Designing a minibinder for ribosomal protein uL6

The starting design is a 68-residue minibinder with three helices. It lies along an exposed strand of its target, the large ribosomal subunit protein uL6 from Pseudomonadota. The structures and effects described here are all predictions from a model, and none has been tested by experiment.

Target sequence: MSRIGKNPVTIPAGVEVTLNGRDLTVKGSKGTLQFAVPADINTNIEGKEVAFTPRNDAKTTRALWGTTRARVANMVNGVSKGFTRKLQIQGVGYRAAVAGTSLDLQLGFSHPVKMAIPQGLTVQVNDNTEIVITGADKHKIGQFAADVRGVRPPEPYKGKGVRYSDEQVRRKEGKKK

Starting binder sequence: DDEERRQYRAQFRYNYRVFAPYLAGEIELTEEIYEELLEIYVEVVRDGGPADLKEAFLEEARRRFAQQ

Folding the sequences together gives this model.
Amino acid sequence: MSRIGKNPVTIPAGVEVTLNGRDLTVKGSKGTLQFAVPADINTNIEGKEVAFTPRNDAKTTRALWGTTRARVANMVNGVSKGFTRKLQIQGVGYRAAVAGTSLDLQLGFSHPVKMAIPQGLTVQVNDNTEIVITGADKHKIGQFAADVRGVRPPEPYKGKGVRYSDEQVRRKEGKKK
Amino acid sequence: DDEERRQYRAQFRYNYRVFAPYLAGEIELTEEIYEELLEIYVEVVRDGGPADLKEAFLEEARRRFAQQ
Repeated sequence: MSRIGKNPVTIPAGVEVTLNGRDLTVKGSKGTLQFAVPADINTNIEGKEVAFTPRNDAKTTRALWGTTRARVANMVNGVSKGFTRKLQIQGVGYRAAVAGTSLDLQLGFSHPVKMAIPQGLTVQVNDNTEIVITGADKHKIGQFAADVRGVRPPEPYKGKGVRYSDEQVRRKEGKKK
Repeated sequence: DDEERRQYRAQFRYNYRVFAPYLAGEIELTEEIYEELLEIYVEVVRDGGPADLKEAFLEEARRRFAQQ
């Protein structure tokens, strides 16, 4: 039994949580997020808390129970406090720029890589090499950050590529190889 | 060339996830339509790439499919 799924999510001041069918809406100062609660998970909003219970004892339902609670907790934190993820580009001639609604990457390919910025995210590039992703939706930030890094992950020798700013790059053997 | 085509297809596989919600309800998103959208994407980015990729792509996609 997931302990995370049992605990209700506290709704802080300034955050509104509403449910329409299975569509959960979380509104706060940093934005509005929506999430379709799985059919096998009951949602109850009372006072300043949102609670989730499984509709059956299936193993898959118990997994969904914990995941749903965690997702909603992140949504509440995201619309109230926001989330940030940073990426760092390493490599001569490698750079990034924001062009309107896209993040444009020059990472040594024959043409620039253009990545549409998902709605709800704000992307800022510092010094052409630090990519700062902010938004209310932690999942969306994480997915976009992973997709950007995935375009050219750090290579083992010189660490050239895109990495998370807090990523431990395995370069001790790379600088020798 | 085949390597360039593979790179555009990979790039579009990502961007399609961002574009598709804007087209849902306006265009029936089938596998055949996906390939047509890929060709539009390639055309949009090969012309030097617009300052607003999303708007340029969506505008062209809507223009071509509005005549159906």

The target strand runs from Val113 to Ala116. Helix 1 of the binder follows it, with Asn15 and Tyr14 hydrogen bonding to its backbone and Gln11, Val18 and Phe19 resting against its residues. Binder Arg17 forms a salt bridge with Asp147 in a target helix. Helix 2 contributes Val45, while the following loop and the start of helix 3 meet target Gly100 to Ser102. Each trial alters the running best and is compared with it.

Trial 1. Do the loop substitutions G49A and A51D disrupt the binder's association with the target? Result: Yes, association is predicted to be disrupted. In the starting design, binder Gly49 grazes target Lys114, and Ala51 shares a backbone hydrogen bond with target Gly100. The variant has no reliable pose, so its contacts are unknown. Losing glycine may restrict the loop's shape, but the two effects cannot be separated. The starting design stays.

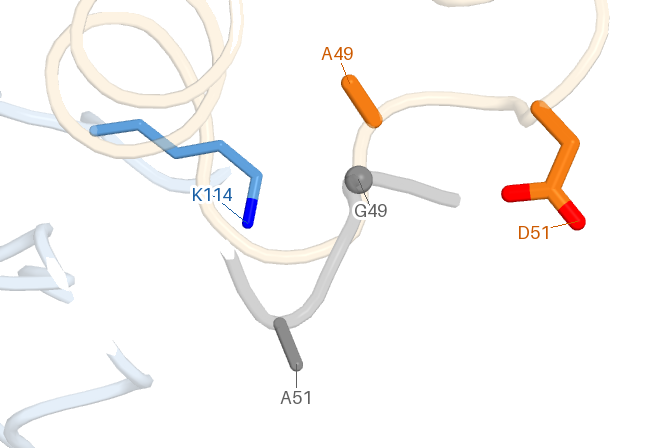
G49A and A51D, overlaid on the earlier pose near target Lys114, with old side chains gray, new ones orange and target residues blue. Throughout, dashed lines are the polar contacts of just the one model drawn; only those that persist from model to model count as bonds in the text.

Trial 2. Can Q11A in helix 1, together with E36L in helix 2, be regarded as beneficial for engaging the target? Result: No, the pair is computed to be detrimental. Binder Gln11 lies against target Val113 and Lys114, whereas Glu36 has no lasting contact. The model cannot place the variant with confidence. Either the shorter side chain or an indirect effect of the leucine could be responsible, and neither is kept.

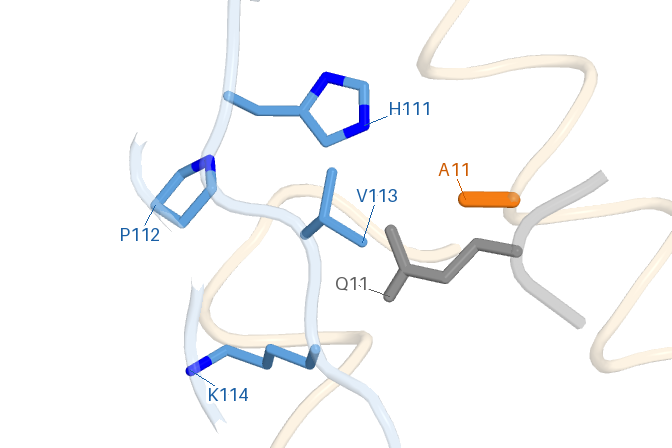
Q11A, overlaid on the earlier pose beside target His111 to Lys114.

Trial 3. Suppose F19E in helix 1 and G49P in the loop were introduced. What would happen to binding? Result: It would probably weaken, according to the model. Binder Phe19 covers target Ala116, and Gly49 lightly touches target Lys114. No dependable pose emerges for the variant. Glutamate is a poor partner for alanine's methyl group, and proline constrains a backbone that glycine leaves free, so either could do harm. Both are discarded.

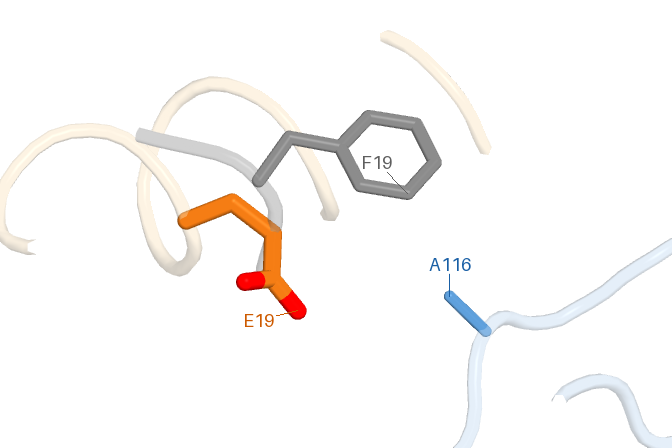
F19E, overlaid on the earlier pose next to target Ala116.

Trial 4. What is the expected binding outcome of L53F in helix 3? Result: Probably improved binding. Binder Leu53 rests only on target Ser102, but phenylalanine also reaches Lys114, Met115 and Ala116. The broad ring seems to fill the space over these strand residues better. That apparently outweighs the loss of binder Val18's contact with target Pro118, and of the hydrogen bonds from binder Ala51 and Asp52 to target Gly100 and Thr101. L53F enters the running best.

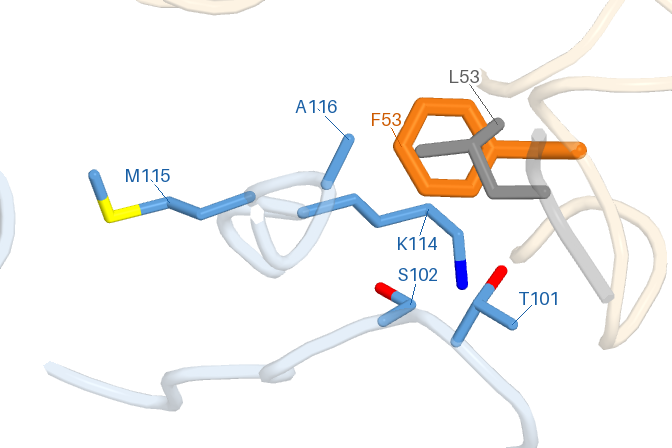
L53F with target Thr101, Ser102 and Lys114 to Ala116.

Trial 5. Is the variant with Q7I in helix 1 and A51D in the loop predicted to be a stronger or weaker binder than the running best? Result: Weaker. Binder Gln7 leans on target Phe109 and hydrogen bonds to His111. Isoleucine touches both but cannot make that bond. Position 51 only skims the target around Ala99 to Thr101, before and after. Binder Val18 regains target Pro118 and Asp52 regains its bond to Thr101, so the contacts give no clear explanation. The pair is dropped.

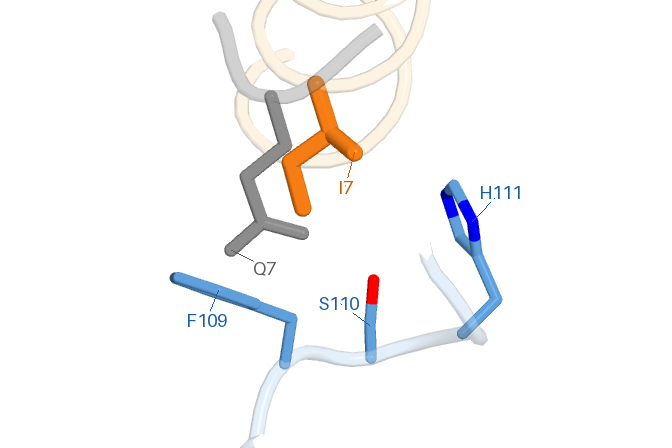
Q7I beside target Phe109, Ser110 and His111.

Trial 6. Do Q7I and Q11A, both in helix 1, disrupt association with the target? Result: No, the model predicts that association is promoted. Binder Ile7 trades glutamine's hydrogen bond to target His111 for packing against Arg152, while staying on Phe109. Ala11 gives up glutamine's bond to the backbone of target Pro112 and just brushes Val113 and Val151.

Nearby, binder Glu3 gains a salt bridge to target Arg152, Glu4 moves from His111 to Phe109, and Tyr8 bonds to the His111 backbone, although Val18 leaves Ala116. Two nonpolar side chains may let the helix settle differently on this largely hydrophobic patch. Each substitution fared worse with another partner, so the credit goes to the pair, and both are kept.

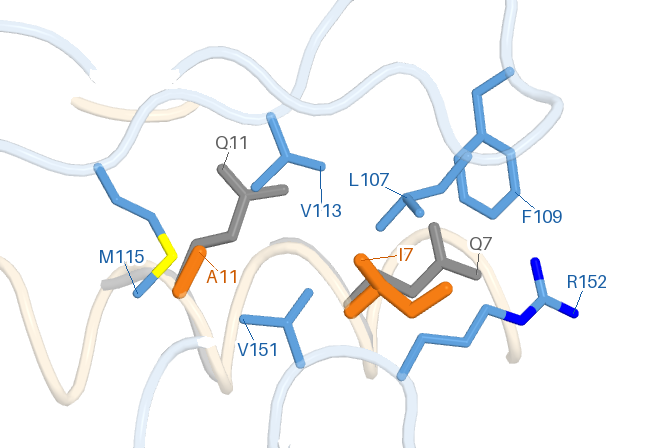
Q7I and Q11A, with the old binder overlaid on the new pose, near target Phe109, Val113, Val151 and Arg152.

Trial 7. Can R46F in helix 2 be regarded as beneficial for engaging the target? Result: No, it is predicted to be highly detrimental. Binder Arg46 lies against target His111, and with phenylalanine there the model finds no convincing pose. A rigid, uncharged ring evidently cannot stand in for arginine's long, flexible, charged side chain. Arg46 stays.

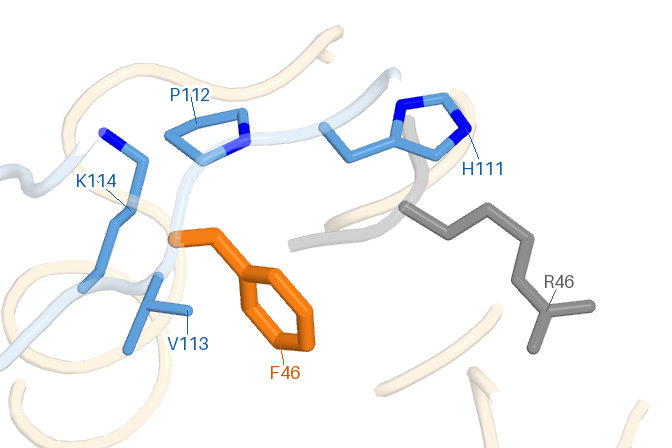
R46F, overlaid on the earlier pose beside target His111 to Lys114.

Trial 8. Suppose Y14G in helix 1 and A51D in the loop were introduced. What would happen to binding? Result: It would likely improve, by the model's estimate. Binder Tyr14 contacts target Met115, Ala116, Phe144 and Asp147 and hydrogen bonds to the Ala116 backbone. Glycine hardly reaches Met115 and Asp147, and position 51 remains marginal, near target Ala99.

However, binder Arg17 now packs against target Gln143, and Val18 against Ala116 and Pro118, while Tyr8 loses its bond to His111 and its contact with Val113. Removing the bulky ring may let this part of the helix sit closer, though neither substitution is tested alone. Both are carried forward.

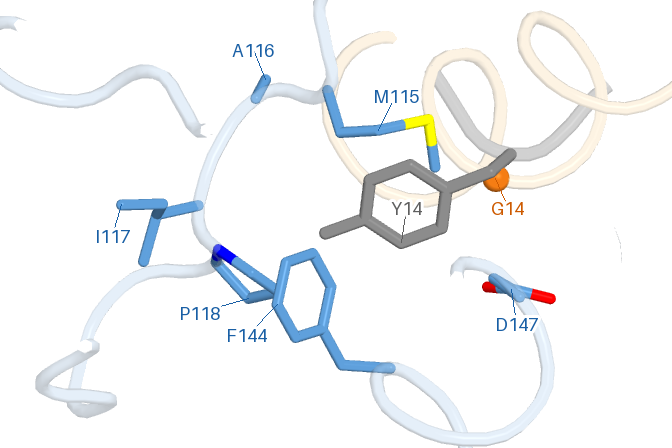
Y14G with target Met115 to Pro118, Phe144 and Asp147.

Trial 9. What is the expected binding outcome of F53E in helix 3? Result: Probably greatly diminished binding. Binder Phe53 spans target Ser102, Lys114, Met115 and Ala116, and the glutamate variant cannot be placed reliably. Even with a lysine nearby, a negative charge seems a poor exchange for a broad nonpolar surface. Phe53 is retained.

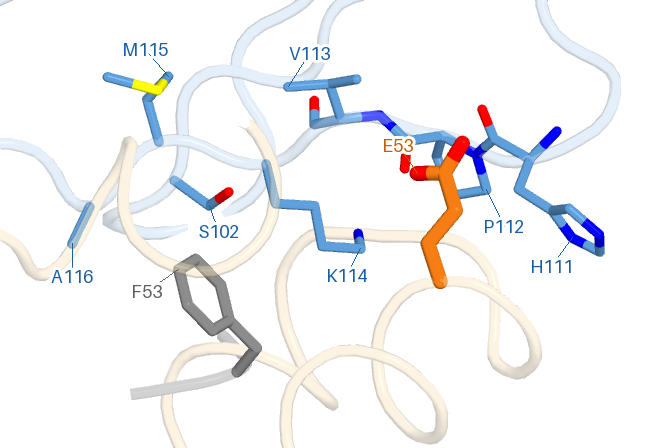
F53E, overlaid on the earlier pose by target Ser102 and His111 to Ala116.

Trial 10. Is the variant with I7M in helix 1 and F53V in helix 3 predicted to be a stronger or weaker binder than the running best? Result: Much weaker. Binder Met7 keeps target Phe109 but exchanges Arg152 for Val113 and Val151. Val53 still touches target Lys114 and Ala116 but loses Met115, which binder Asn15 picks up. The backbones of Val53 and Asp51 bond to target Ser102. A need for bulk at position 53 would fit the earlier trials, but methionine may share the blame. Neither is adopted.

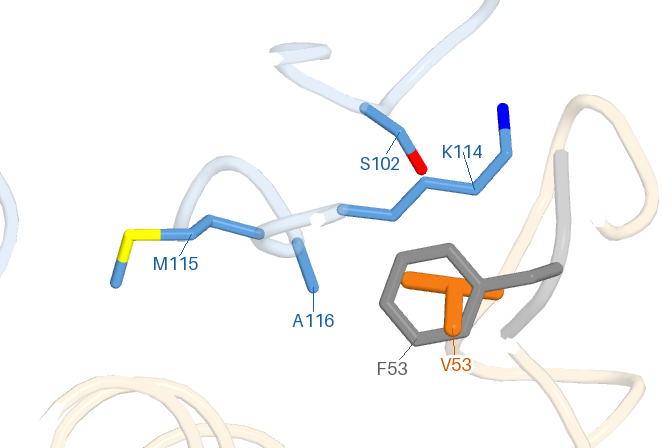
F53V with target Ser102 and Lys114 to Ala116.

Trial 11. Do E4V in helix 1 and Y41H in helix 2 disrupt association with the target? Result: Yes, the predicted disruption is severe. Binder Glu4 rests on target Phe109, and Tyr41 hydrogen bonds to the backbone of target Lys114. The variant yields no trustworthy pose. Histidine may be too short to reach that backbone, and valine is less suited to a helix than glutamate, so either could contribute. The running best is unchanged.

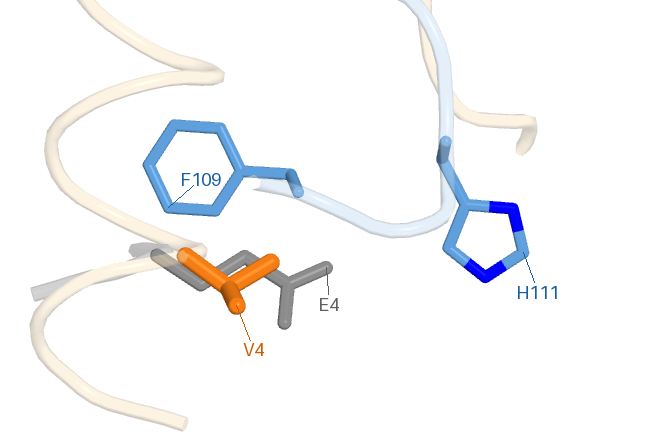
E4V, overlaid on the earlier pose near target Phe109 and His111.

Trial 12. Can Y8L and A10K, both in helix 1, be regarded as beneficial for engaging the target? Result: No, they are computed to be very detrimental. Binder Tyr8 hydrogen bonds to the backbone of target Pro112, and Ala10 sits at the edge of target Gly150 and Val151. The variant's placement is uncertain. Leucine has no hydroxyl to offer, and lysine may crowd the target helix or be repelled by its neighbor Arg152. Both are set aside.

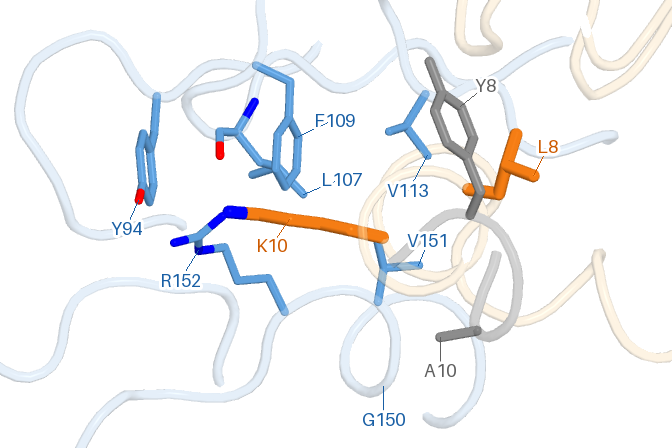
Y8L and A10K, overlaid on the earlier pose near target Phe109, Val113 and Gly150 to Arg152.

Trial 13. Suppose R46Q were introduced into helix 2. What would happen to binding? Result: The model suggests it would weaken sharply. The backbone of binder Arg46 hydrogen bonds to target His111, and the variant has no well-defined pose. Glutamine has the same backbone, so that bond does not explain the result. Since phenylalanine also fares badly here, arginine's charge or reach probably matters, and it stays.

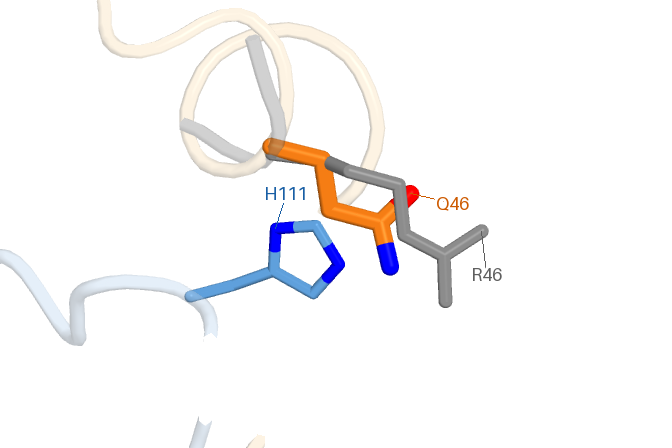
R46Q, overlaid on the earlier pose beside target His111.

Trial 14. What is the expected binding outcome of P50G in the loop? Result: Probably improved binding. Binder position 50 scarcely touches target Lys114 as either proline or glycine, so the contacts do not account for the gain. A freer loop might help helices 2 and 3 seat themselves. P50G joins the running best.

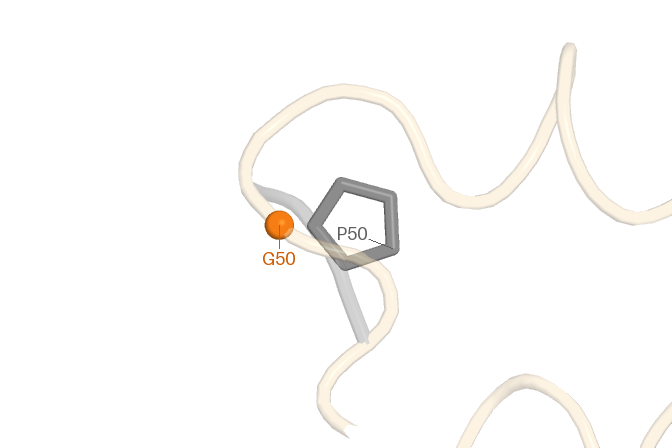
P50G, with no target residue close enough to be drawn.

Trial 15. Is the variant with N15Y in helix 1 predicted to be a stronger or weaker binder than the running best? Result: Far weaker. Binder Asn15 hydrogen bonds to the backbone of target Lys114 and Ala116, and the tyrosine variant cannot be positioned confidently. A small amide can donate and accept hydrogen bonds along a strand's edge, whereas a large ring probably loses that pairing and crowds the site. Asn15 stays.

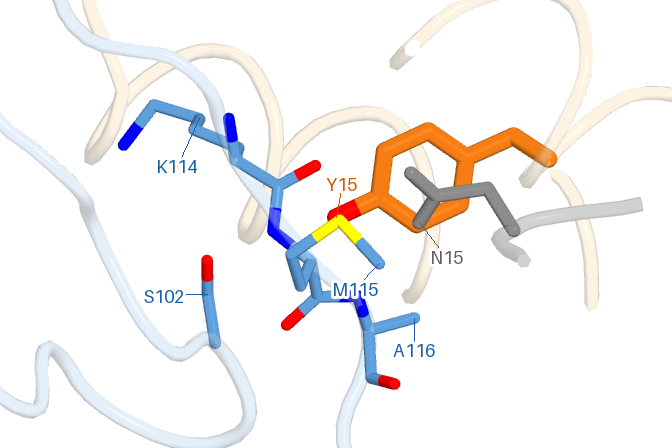
N15Y, overlaid on the earlier pose by target Ser102 and Lys114 to Ala116.

The best design overall comes from trial 14 and carries Q7I, Q11A, Y14G, P50G, A51D and L53F. It is predicted to bind far better than the starting design, with a confidently modelled interface.

Final binder sequence: DDEERRIYRAAFRGNYRVFAPYLAGEIELTEEIYEELLEIYVEVVRDGGGDDFKEAFLEEARRRFAQQ

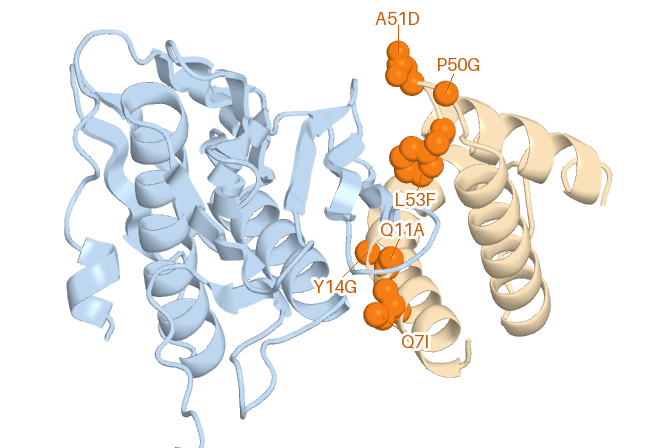
The whole final complex, with the target pale blue, the binder pale orange and side chains that differ from the start as orange spheres.

For this target, the predictions favor a binder that both pairs with and covers the strand from Val113 to Ala116. Binder Asn15 and Tyr41 supply hydrogen bonds to its backbone. A large aromatic ring at position 53 covers it, supported by nonpolar Val18, Phe19 and Val45, and by Tyr8 on target Val113. Binder Arg46 is preferred beside target His111.

Along helix 1, the predictions favor nonpolar Ile7 paired with small Ala11 near target Phe109 and Val151, and they accept glycine at position 14 in combination with Asp51. Binder Glu3 and Arg17 complement the charges of target Arg152 and Asp147. In the loop, glycine is preferred to proline at position 50.

The clearest things to avoid are a bulky ring at binder position 15, a negative charge at 53, and phenylalanine or glutamine at 46. The substitutions tried at positions 4, 8, 10, 19, 36, 41 and 49, along with Met7 and Val53, fare worse only as members of pairs, so the predictions argue less firmly against each one.